# Seventy-six residues against a Vibrio protein

The target is a DUF2513 domain-containing protein from Vibrio, possibly just one domain of it. Its site combines helical surfaces with a neighbouring loop.

Target sequence: MKIELDYLRQLLDVFLESPRAFITIKDWEESGITVDSPDEDIFDDRFIFHVSLLVENKLISNSSLENSSLKSIGIDVGNSNYHSWWEVDIRLTQDGHDFAKLLHQNEVFENLKSNFREFPFQVMLDAGKSLATAIMKNKVKELTGFTE

Starting minibinder: HDDDEAAEIELLILIIQTLIRLFQAIIDRAEERARRGPRSARARRDAENADRARRQIASLRRELAELEEERRRAAQ

Computed backbone of the complex, before any changes:
């Protein structure tokens, strides 16, 4: 499955829109994100793929700052006939906040979608930071040296 | 007023130059890793990423050339 940046931004928006310091998987579900595949009694593939990326890359954690496994955020993936989840308080890490901010800069977001779809997620993260830095430097130059 | 058009062209050039630099770094790292351990699974994956990066750079260089010509026309 390929990384879907629109879906990642949707997942991260639930944190940004919450008035609380954390969310639970129930909050994702209530926002309209499909968590379970009711017909097969397994996780939705898009959900588990992208949430696994968030945990693996240390972008989210539980309230105890643990993110070493999916169980840290209330997910247990069994064999092909089993899955479960429960409500654990989940937060954005500092890296998670930084990534969410990158995805809300239109020039960064569109260029990541256009140029980095086929690359590892860590490459995409690094590219997003570099693009954001370059655009910010240009904005400062425009504000201080735009006049002739 | 041509200043807004010129500023937009300069931003697009900067973005493409940044992307080319990023893809070149991917290539450079893959080449360095291949010199150290050429037959590992990691070296093979890096070589595949480097091939993708080379294709992206070729496309971006064409876009850059078009934008640089546009910049020249806007300056006239």
């Amino acid at each position: 499955m390929k990384i879907e940046l629109d879906y990642l931004r949707q997942l991260l928006d639930v944190f940004l829109e919450s008035p609380r310091a954390f969310i639970t998987i129930k909050d994702w579900e209530e926002s309209g994100i499909t968590v379970d595949s009711p017909d097969e009694d397994i996780f939705d593939d898009r959900f588990i793929f992208h949430v696994s990326l968030l945990v693996e890359n240390k972008l989210i954690s539980n309230s105890s700052l643990e993110n070493s496994s999916l169980k840290s955020i209330g997910i247990d993936v069994g064999n092909s006939n089993y899955h479960s989840w429960w409500e654990v308080d989940i937060r954005l890490t500092q890296d998670g906040h930084d990534f969410a901010k990158l995805l809300h800069q239109n020039e960064v977001f569109e260029n990541l979608k256009s140029n980095f779809r086929e690359f590892p997620f860590q490459v995409m993260l690094d590219a997003g930071k570099s693009l954001a830095t370059a655009i910010m430097k240009n904005k400062v130059k425009e504000l201080t040296g735009f006049t002739e | 007023h041509d200043d807004d058009e010129a500023a937009e062209i300069e931003l697009l050039i900067l973005i493409i130059q940044t992307l080319i630099r990023l893809f070149q770094a991917i290539i450079d790292r893959a080449e360095e890793r291949a010199r150290r351990g050429p037959r590992s699974a990691r070296a093979r994956r890096d070589a595949e990423n480097a091939d993708r990066a080379r294709r992206q750079i070729a496309s971006l260089r064409r876009e850059l050339a078009e934008l640089e010509e546009e910049r020249r026309r806007a300056a006239q």

All structures here, and all verdicts on binding, are computed rather than measured. Residues numbered above 100 are the target's; the rest belong to the two-helix binder. Each variant is made from and compared with the parent, the best design so far, and only an improvement replaces it.

## Variant 1

Problem. Binder Leu11 grazes target Ile135 and Asn138, Leu14 meets Ala134 and Asn138, and Phe23 and Ile26 both contact Phe119. State whether p.Leu11Ser + p.Leu14Asp + p.Phe23Tyr + p.Ile26Phe is favourable for binding.

Solution. Strongly unfavourable, by prediction. No reliable pose emerges. Making two interface leucines polar may cost packing, but no mutation is isolated.

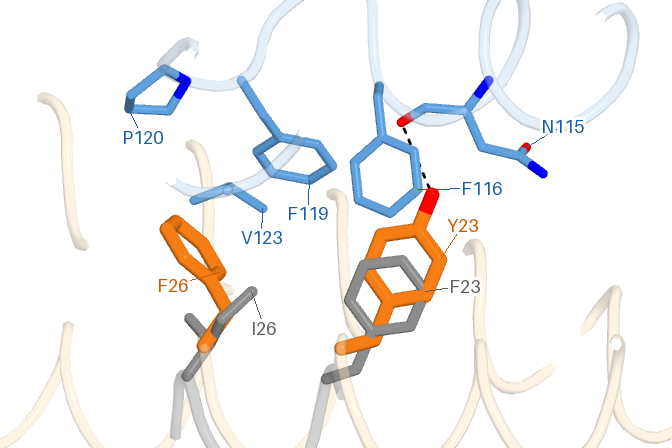
p.Phe23Tyr + p.Ile26Phe near Phe116, Phe119 and Val123, with old side chains gray, new ones orange and target residues blue. Each close-up shows one of several predicted models, with close polar atoms joined by dashes; the text follows the consensus of the predictions, so the two can differ.

## Variant 2

Problem. Leu19 rests against Phe116 and Leu131. Predict the consequence of p.Leu19Val for target engagement.

Solution. Probably weaker engagement. Val19 contacts Asn115 and Phe116 but loses Leu131, which the shorter side chain presumably cannot reach. Leu22 gains Phe116, while Gln56 loses its hydrogen bond to Asn115.

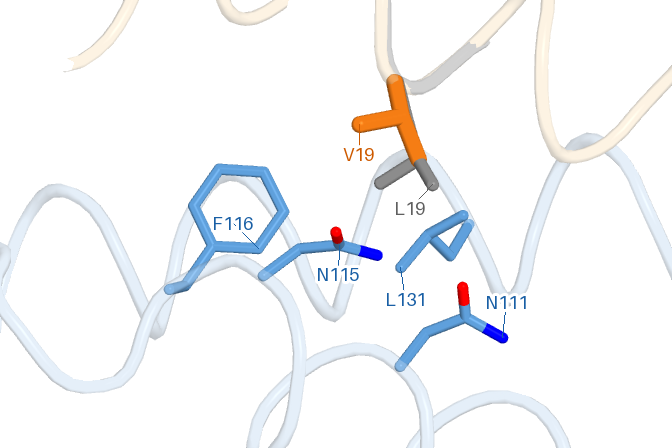
p.Leu19Val beside Asn115, Phe116 and Leu131.

## Variant 3

Problem. Asp4 has no steady partner, while Leu14 touches Ala134 and Asn138, Ile15 touches Glu107 and Ile135, and Leu19 bridges Phe116 and Leu131. Does p.Asp4Ala + p.Leu14Phe + p.Ile15Pro + p.Leu19Met bind more tightly or more loosely than the parent?

Solution. Far more loosely, the prediction says, with no dependable placement. Proline disrupts helices, making it a plausible but unproven culprit.

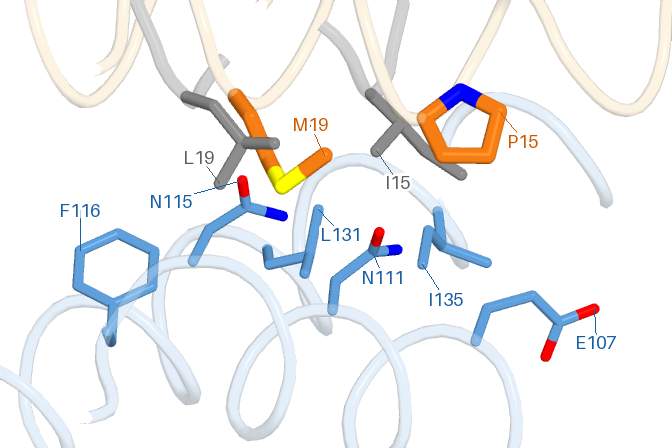
p.Ile15Pro + p.Leu19Met near Glu107, Phe116 and Ile135.

## Variant 4

Problem. Thr18 lies against Ser130 and Leu131. Is p.Thr18Glu favourable or unfavourable?

Solution. Neither; predicted binding looks unchanged, and the parent stays. Glu18 contacts Leu131 and Ala134, so its methylene groups may simply replace threonine's packing.

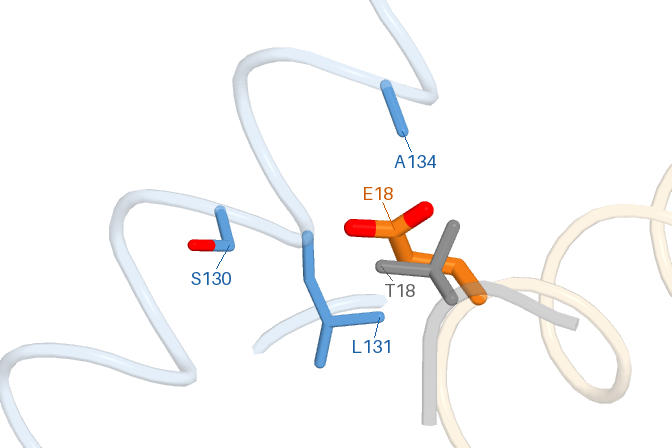
p.Thr18Glu beside Ser130, Leu131 and Ala134.

## Variant 5

Problem. Asp4 lacks stable contacts, Leu19 meets Phe116 and Leu131, Leu22 meets Ala127 and Ser130, and second-helix Ala53 meets Phe119. Predict the consequence of p.Asp4Ser + p.Leu19Met + p.Leu22Met + p.Ala53Val.

Solution. Probably much weaker engagement. Flexible methionines might fit less snugly than leucines, but the pose is too uncertain for contacts to explain the loss.

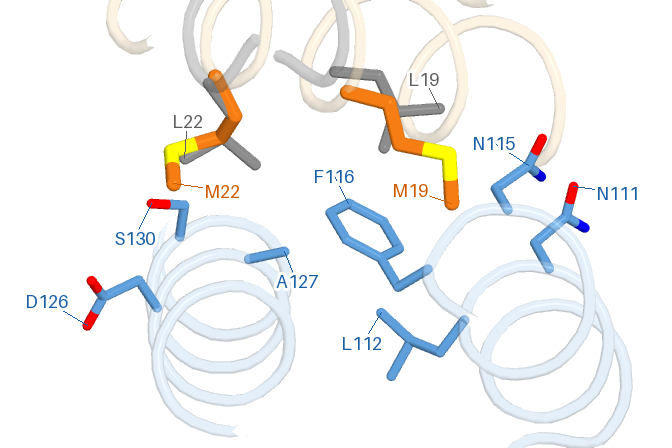
p.Leu19Met + p.Leu22Met near Phe116, Ala127 and Ser130.

## Variant 6

Problem. Ala7 grazes Glu142, Ile15 contacts Glu107 and Ile135, Asn49 brushes Phe119 and Pro120, and Gln56 hydrogen-bonds to Asn115. Does p.Ala7Val + p.Ile15Asn + p.Asn49Trp + p.Gln56Asn tighten or loosen binding?

Solution. It loosens modelled binding. Val7 and Trp49 engage their neighbours more fully, and Arg52 trades Phe119 packing for a hydrogen bond to Glu118's backbone. However, Asn15 and Asn56 only skim the target, and Leu131 loses Thr18 and Leu19 while gaining Leu22. The losses seemingly outweigh the gains.

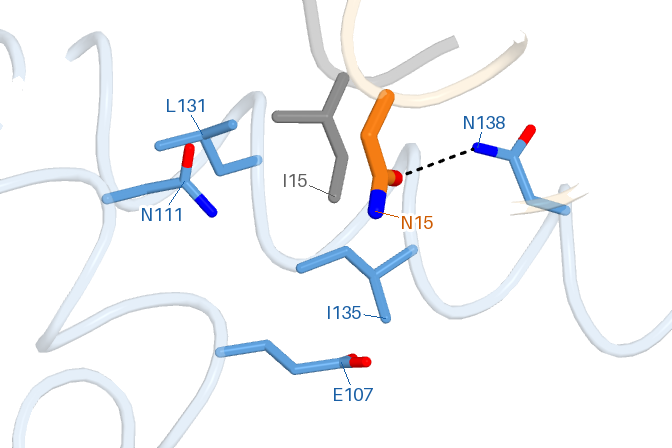
p.Ile15Asn near Glu107, Ile135 and Asn138.

## Variant 7

Problem. On the second helix, Asn49 brushes Phe119 and Pro120, Ala53 contacts Phe119, and Gln56 hydrogen-bonds to Asn115. State whether p.Asn49Leu + p.Ala53Ser + p.Gln56Met is favourable.

Solution. Favourable, as computed, and all three carry forward. Leu49 settles against Phe119 and Pro120, and Met56 against Asn115 and Phe119, while Ser53 only grazes Phe119. Leu11 gains Glu107, and Arg52 hydrogen-bonds to Glu118's backbone. Covering the loop's nonpolar rings with hydrophobic side chains probably helps, though individual contributions are unresolved.

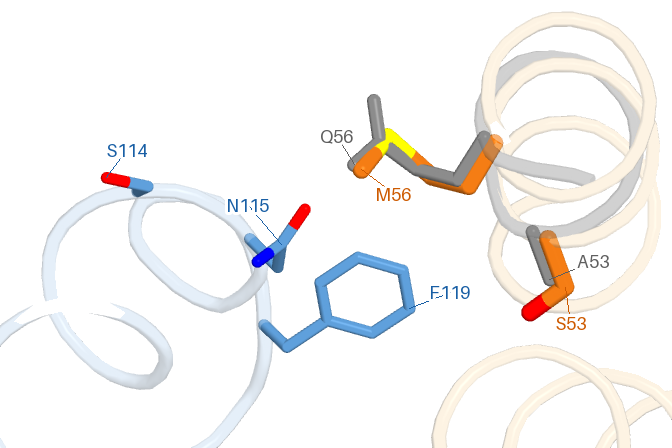
p.Ala53Ser + p.Gln56Met beside Asn115 and Phe119.

## Variant 8

Problem. Leu14 touches Ala134 and Asn138, Ile15 now touches Glu107 and Asn111, and Arg52 holds Glu118 and Phe119. Predict the effect of p.Leu14Tyr + p.Ile15Gln + p.Arg52Met.

Solution. Probably much weaker engagement, without a trustworthy pose. Methionine cannot reproduce arginine's side-chain hydrogen bonding, and glutamine makes position 15 polar; either might contribute.

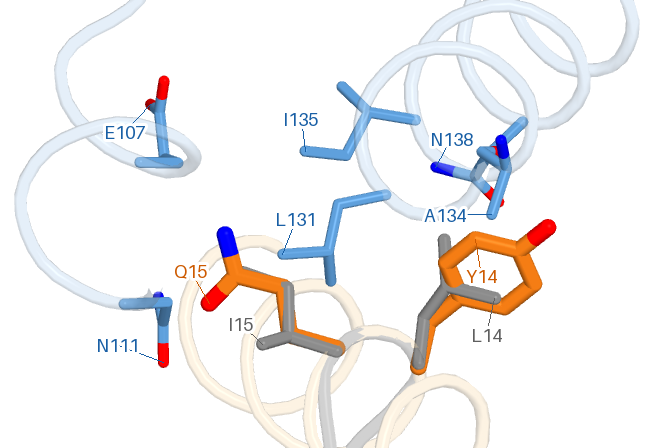
p.Leu14Tyr + p.Ile15Gln laid onto the parent's pose, near Glu107, Ile135 and Asn138.

## Variant 9

Problem. Leu14, Leu19 and Leu22 line the target helix from Ala127 to Asn138, with Leu19 also reaching Phe116. Does p.Leu14Ile + p.Leu19Gln + p.Leu22Arg bind more tightly or more loosely?

Solution. Much more loosely, by prediction, and its position is uncertain. Burying polar and charged groups against this largely hydrophobic patch is probably costly.

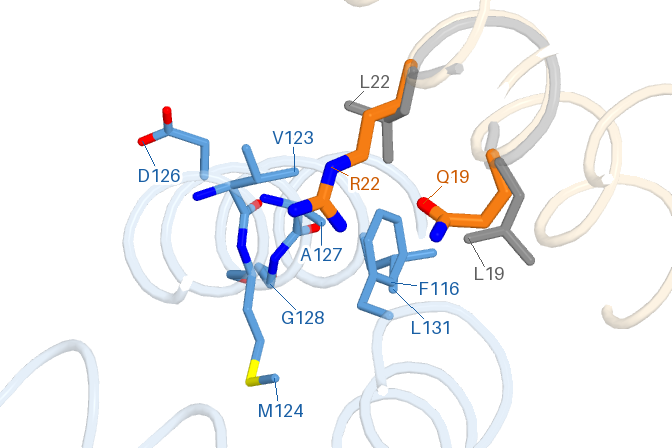
p.Leu19Gln + p.Leu22Arg laid onto the parent's pose, near Phe116, Ala127 and Leu131.

## Variant 10

Problem. Leu22 meets Ala127 and Ser130, and Phe23 nestles among Asn115, Phe116 and Phe119. Arg52 holds Glu118 and Phe119, which Ser53 brushes. Is p.Leu22Met + p.Phe23Trp + p.Arg52His + p.Ser53Asn favourable?

Solution. It is predicted to be strongly unfavourable. Tryptophan may crowd the loop and histidine may miss Glu118, but there is no reliable complex to check.

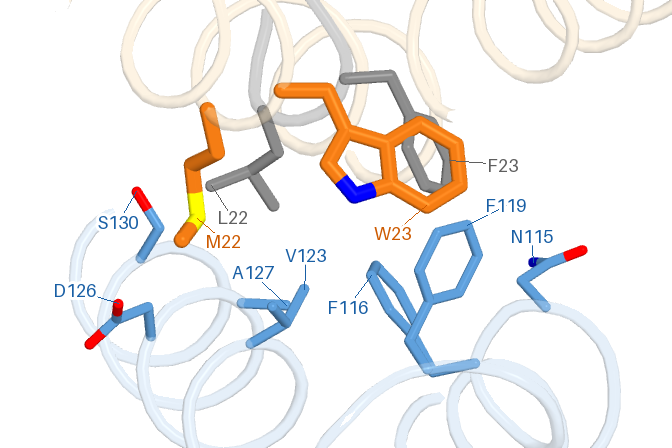
p.Leu22Met + p.Phe23Trp near Phe116, Phe119 and Ala127.

## Variant 11

Problem. Ile15 contacts Glu107 and Asn111, Leu49 covers Phe119 and Pro120, and Arg52 holds Glu118 and Phe119. Predict the consequence of p.Ile15Met + p.Leu49Ile + p.Arg52Met.

Solution. Probably much weaker engagement. Met15 meets Glu107 and Leu131, and Leu11 loses Glu107. Ile49 retains only Pro120 and Met52 only Phe119, with the backbone hydrogen bond gone, suggesting a poorer grip on the loop.

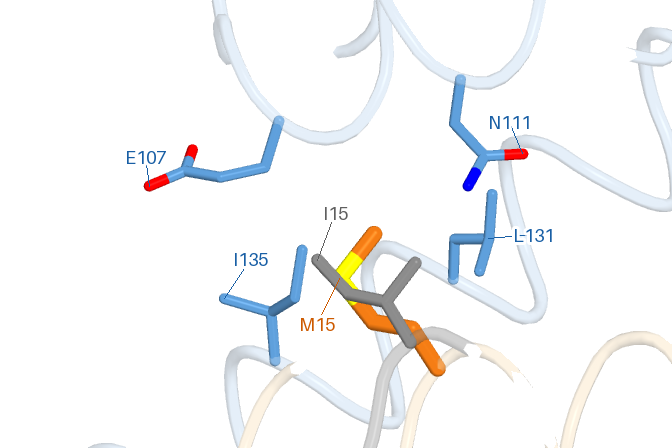
p.Ile15Met near Glu107, Asn111 and Leu131.

## Variant 12

Problem. Leu14 touches Ala134 and Asn138, Thr18 now touches Leu131 and Ala134, and Ala34 has no steady partner. Does p.Leu14Thr + p.Thr18Glu + p.Ala34Ile bind more tightly or more loosely?

Solution. Neither; it is expected to bind about as well, so the parent stays. Thr14 keeps both partners and hydrogen-bonds to Asn138, Glu18 adds Ser130, and Ile26 gains Val123. The cost of stripping water from polar groups may offset these additions.

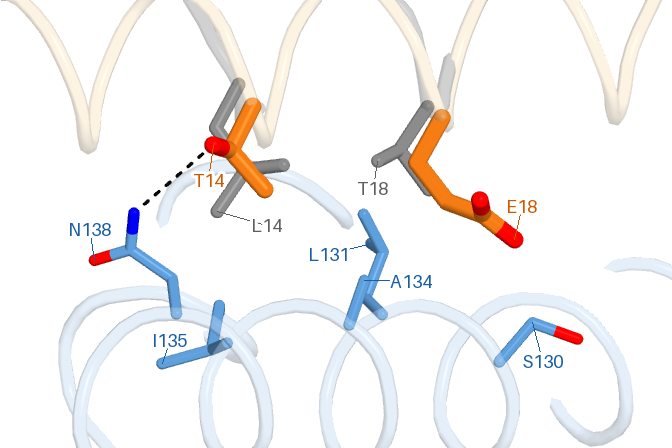
p.Leu14Thr + p.Thr18Glu beside Ser130, Ala134 and Asn138.

## Variant 13

Problem. Leu22 sits against Ala127 and Ser130. State whether p.Leu22Ile is favourable or unfavourable.

Solution. Favourable, by prediction, and this becomes the parent. Ile22 keeps both contacts and adds Phe116. Branching nearer the backbone apparently puts the same hydrophobic bulk where it can bridge the target's helix and loop.

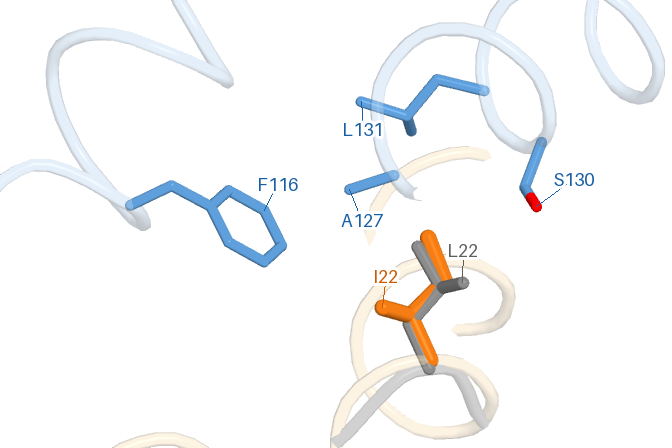
p.Leu22Ile beside Phe116, Ala127 and Ser130.

## Variant 14

Problem. Ile15 meets Glu107 and Ile135, Leu19 meets Phe116 and Leu131, and Arg52 holds Glu118 and Phe119. Predict the effect of p.Ile15Val + p.Leu19Ile + p.Arg52His.

Solution. Probably weaker engagement. Ile19 adds Asn111 and Asn115, but Val15 loses Glu107, His52 loses Glu118 and its hydrogen bond, and Met56 leaves Phe119. Shorter reach at 15 and 52 may be responsible.

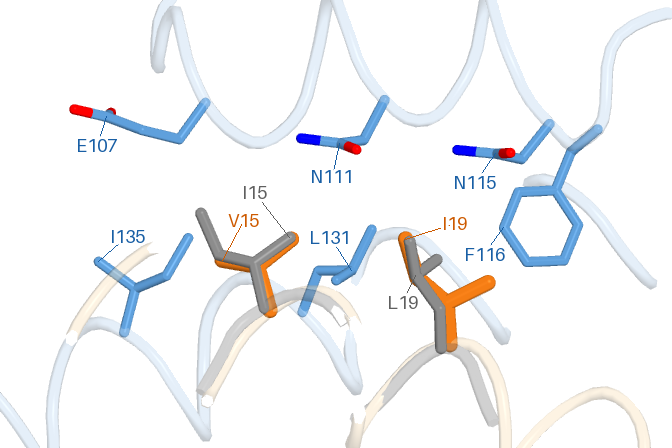
p.Ile15Val + p.Leu19Ile near Glu107, Phe116 and Ile135.

## Variant 15

Problem. Ala34, on the first helix, makes no lasting target contact. Does p.Ala34Ile tighten or loosen binding?

Solution. Neither; computed binding is about equal, and the parent stays. Ile34 presumably lies too far away to matter, although Leu49 loses Pro120.

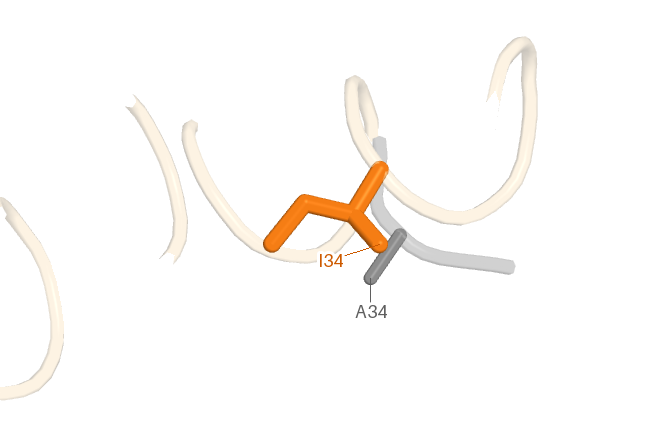
p.Ala34Ile, with no target residue close enough to draw.

## Variant 16

Problem. Leu12 lacks a steady partner, Leu14 contacts Asn138, Thr18 contacts Leu131 and Ala134, and Leu60 grazes Asn115. Is p.Leu12Gln + p.Leu14Thr + p.Thr18Glu + p.Leu60Asn favourable?

Solution. Favourable, as modelled, and all four carry forward. Thr14 adds Ala134 and a hydrogen bond to Asn138, Glu18 adds Ser130, and Asn60 hydrogen-bonds to Asn115. Gln12 remains unengaged, while Leu11 gains Ile135 and Leu19 gains Asn115. Variant 12 shared Thr14 and Glu18 yet looked neutral, hinting that Asn60 or Gln12 matters, though the parents also differ.

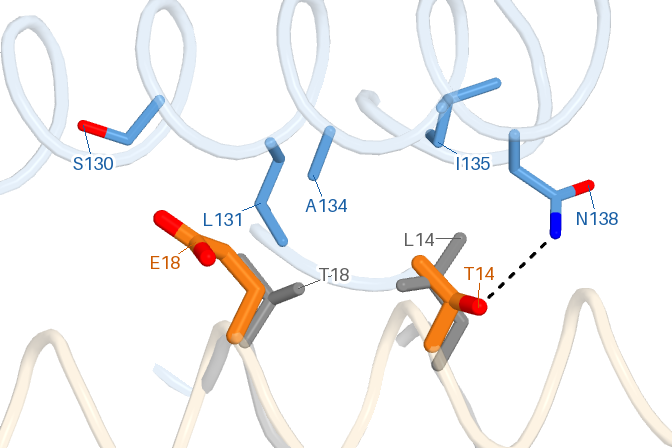
p.Leu14Thr + p.Thr18Glu near Ser130, Leu131 and Asn138.

## Variant 17

Problem. Leu11 leans on Ile135. Predict the consequence of p.Leu11Phe.

Solution. Probably weaker engagement. Phe11 keeps Ile135 and adds Glu107, so its own contacts do not explain the decline. Ile26 loses Phe119, perhaps because the bulkier ring shifts the helix.

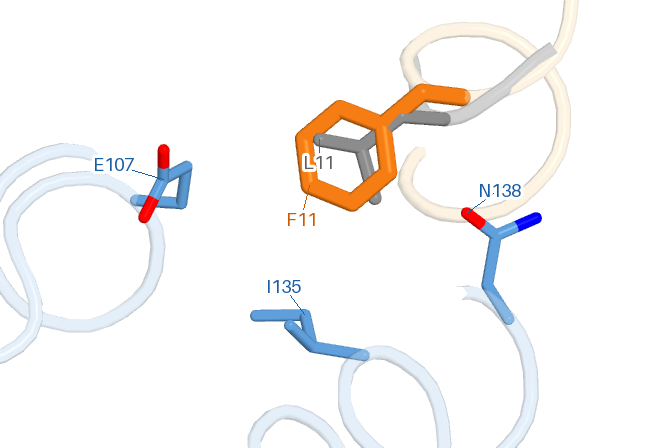
p.Leu11Phe near Glu107, Ile135 and Asn138.

## What this target wants

Variant 16 is the best overall, with a confidently modelled interface and far better predicted binding than the start. It carries p.Leu12Gln + p.Leu14Thr + p.Thr18Glu + p.Leu22Ile + p.Asn49Leu + p.Ala53Ser + p.Gln56Met + p.Leu60Asn.

Final sequence: HDDDEAAEIELQITIIQELIRIFQAIIDRAEERARRGPRSARARRDAELADRSRRMIASNRRELAELEEERRRAAQ

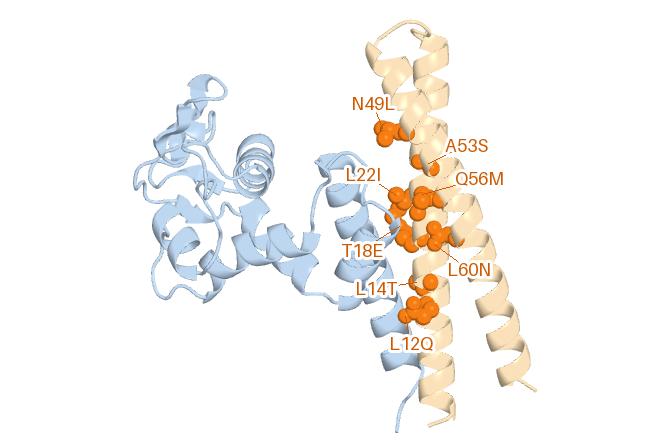
The final complex, target pale blue and binder pale orange, with side chains that differ from the start as orange spheres.

The predictions favour a closely fitted hydrophobic stripe on the binder's first helix: Leu11 and Ile15 against target Ile135, Leu19 and Ile22 bridging Phe116 to Leu131 and Ala127, and Phe23 and Ile26 against Phe119. Shape matters, since single mutations prefer isoleucine to leucine at 22, leucine to valine at 19, and leucine to phenylalanine at 11.

On the second helix, they favour nonpolar Leu49 and Met56 around Phe119, with a long Arg52 reaching Glu118. Small polar residues fit where they find partners, Thr14 with Asn138 and Asn60 with Asn115, and position 18 accepts threonine or glutamate.

They discourage proline within the first helix, polar residues at 15, 19 or 22, larger rings at 23, and replacing Ile15 or Arg52, although these warnings all come from variants with several mutations.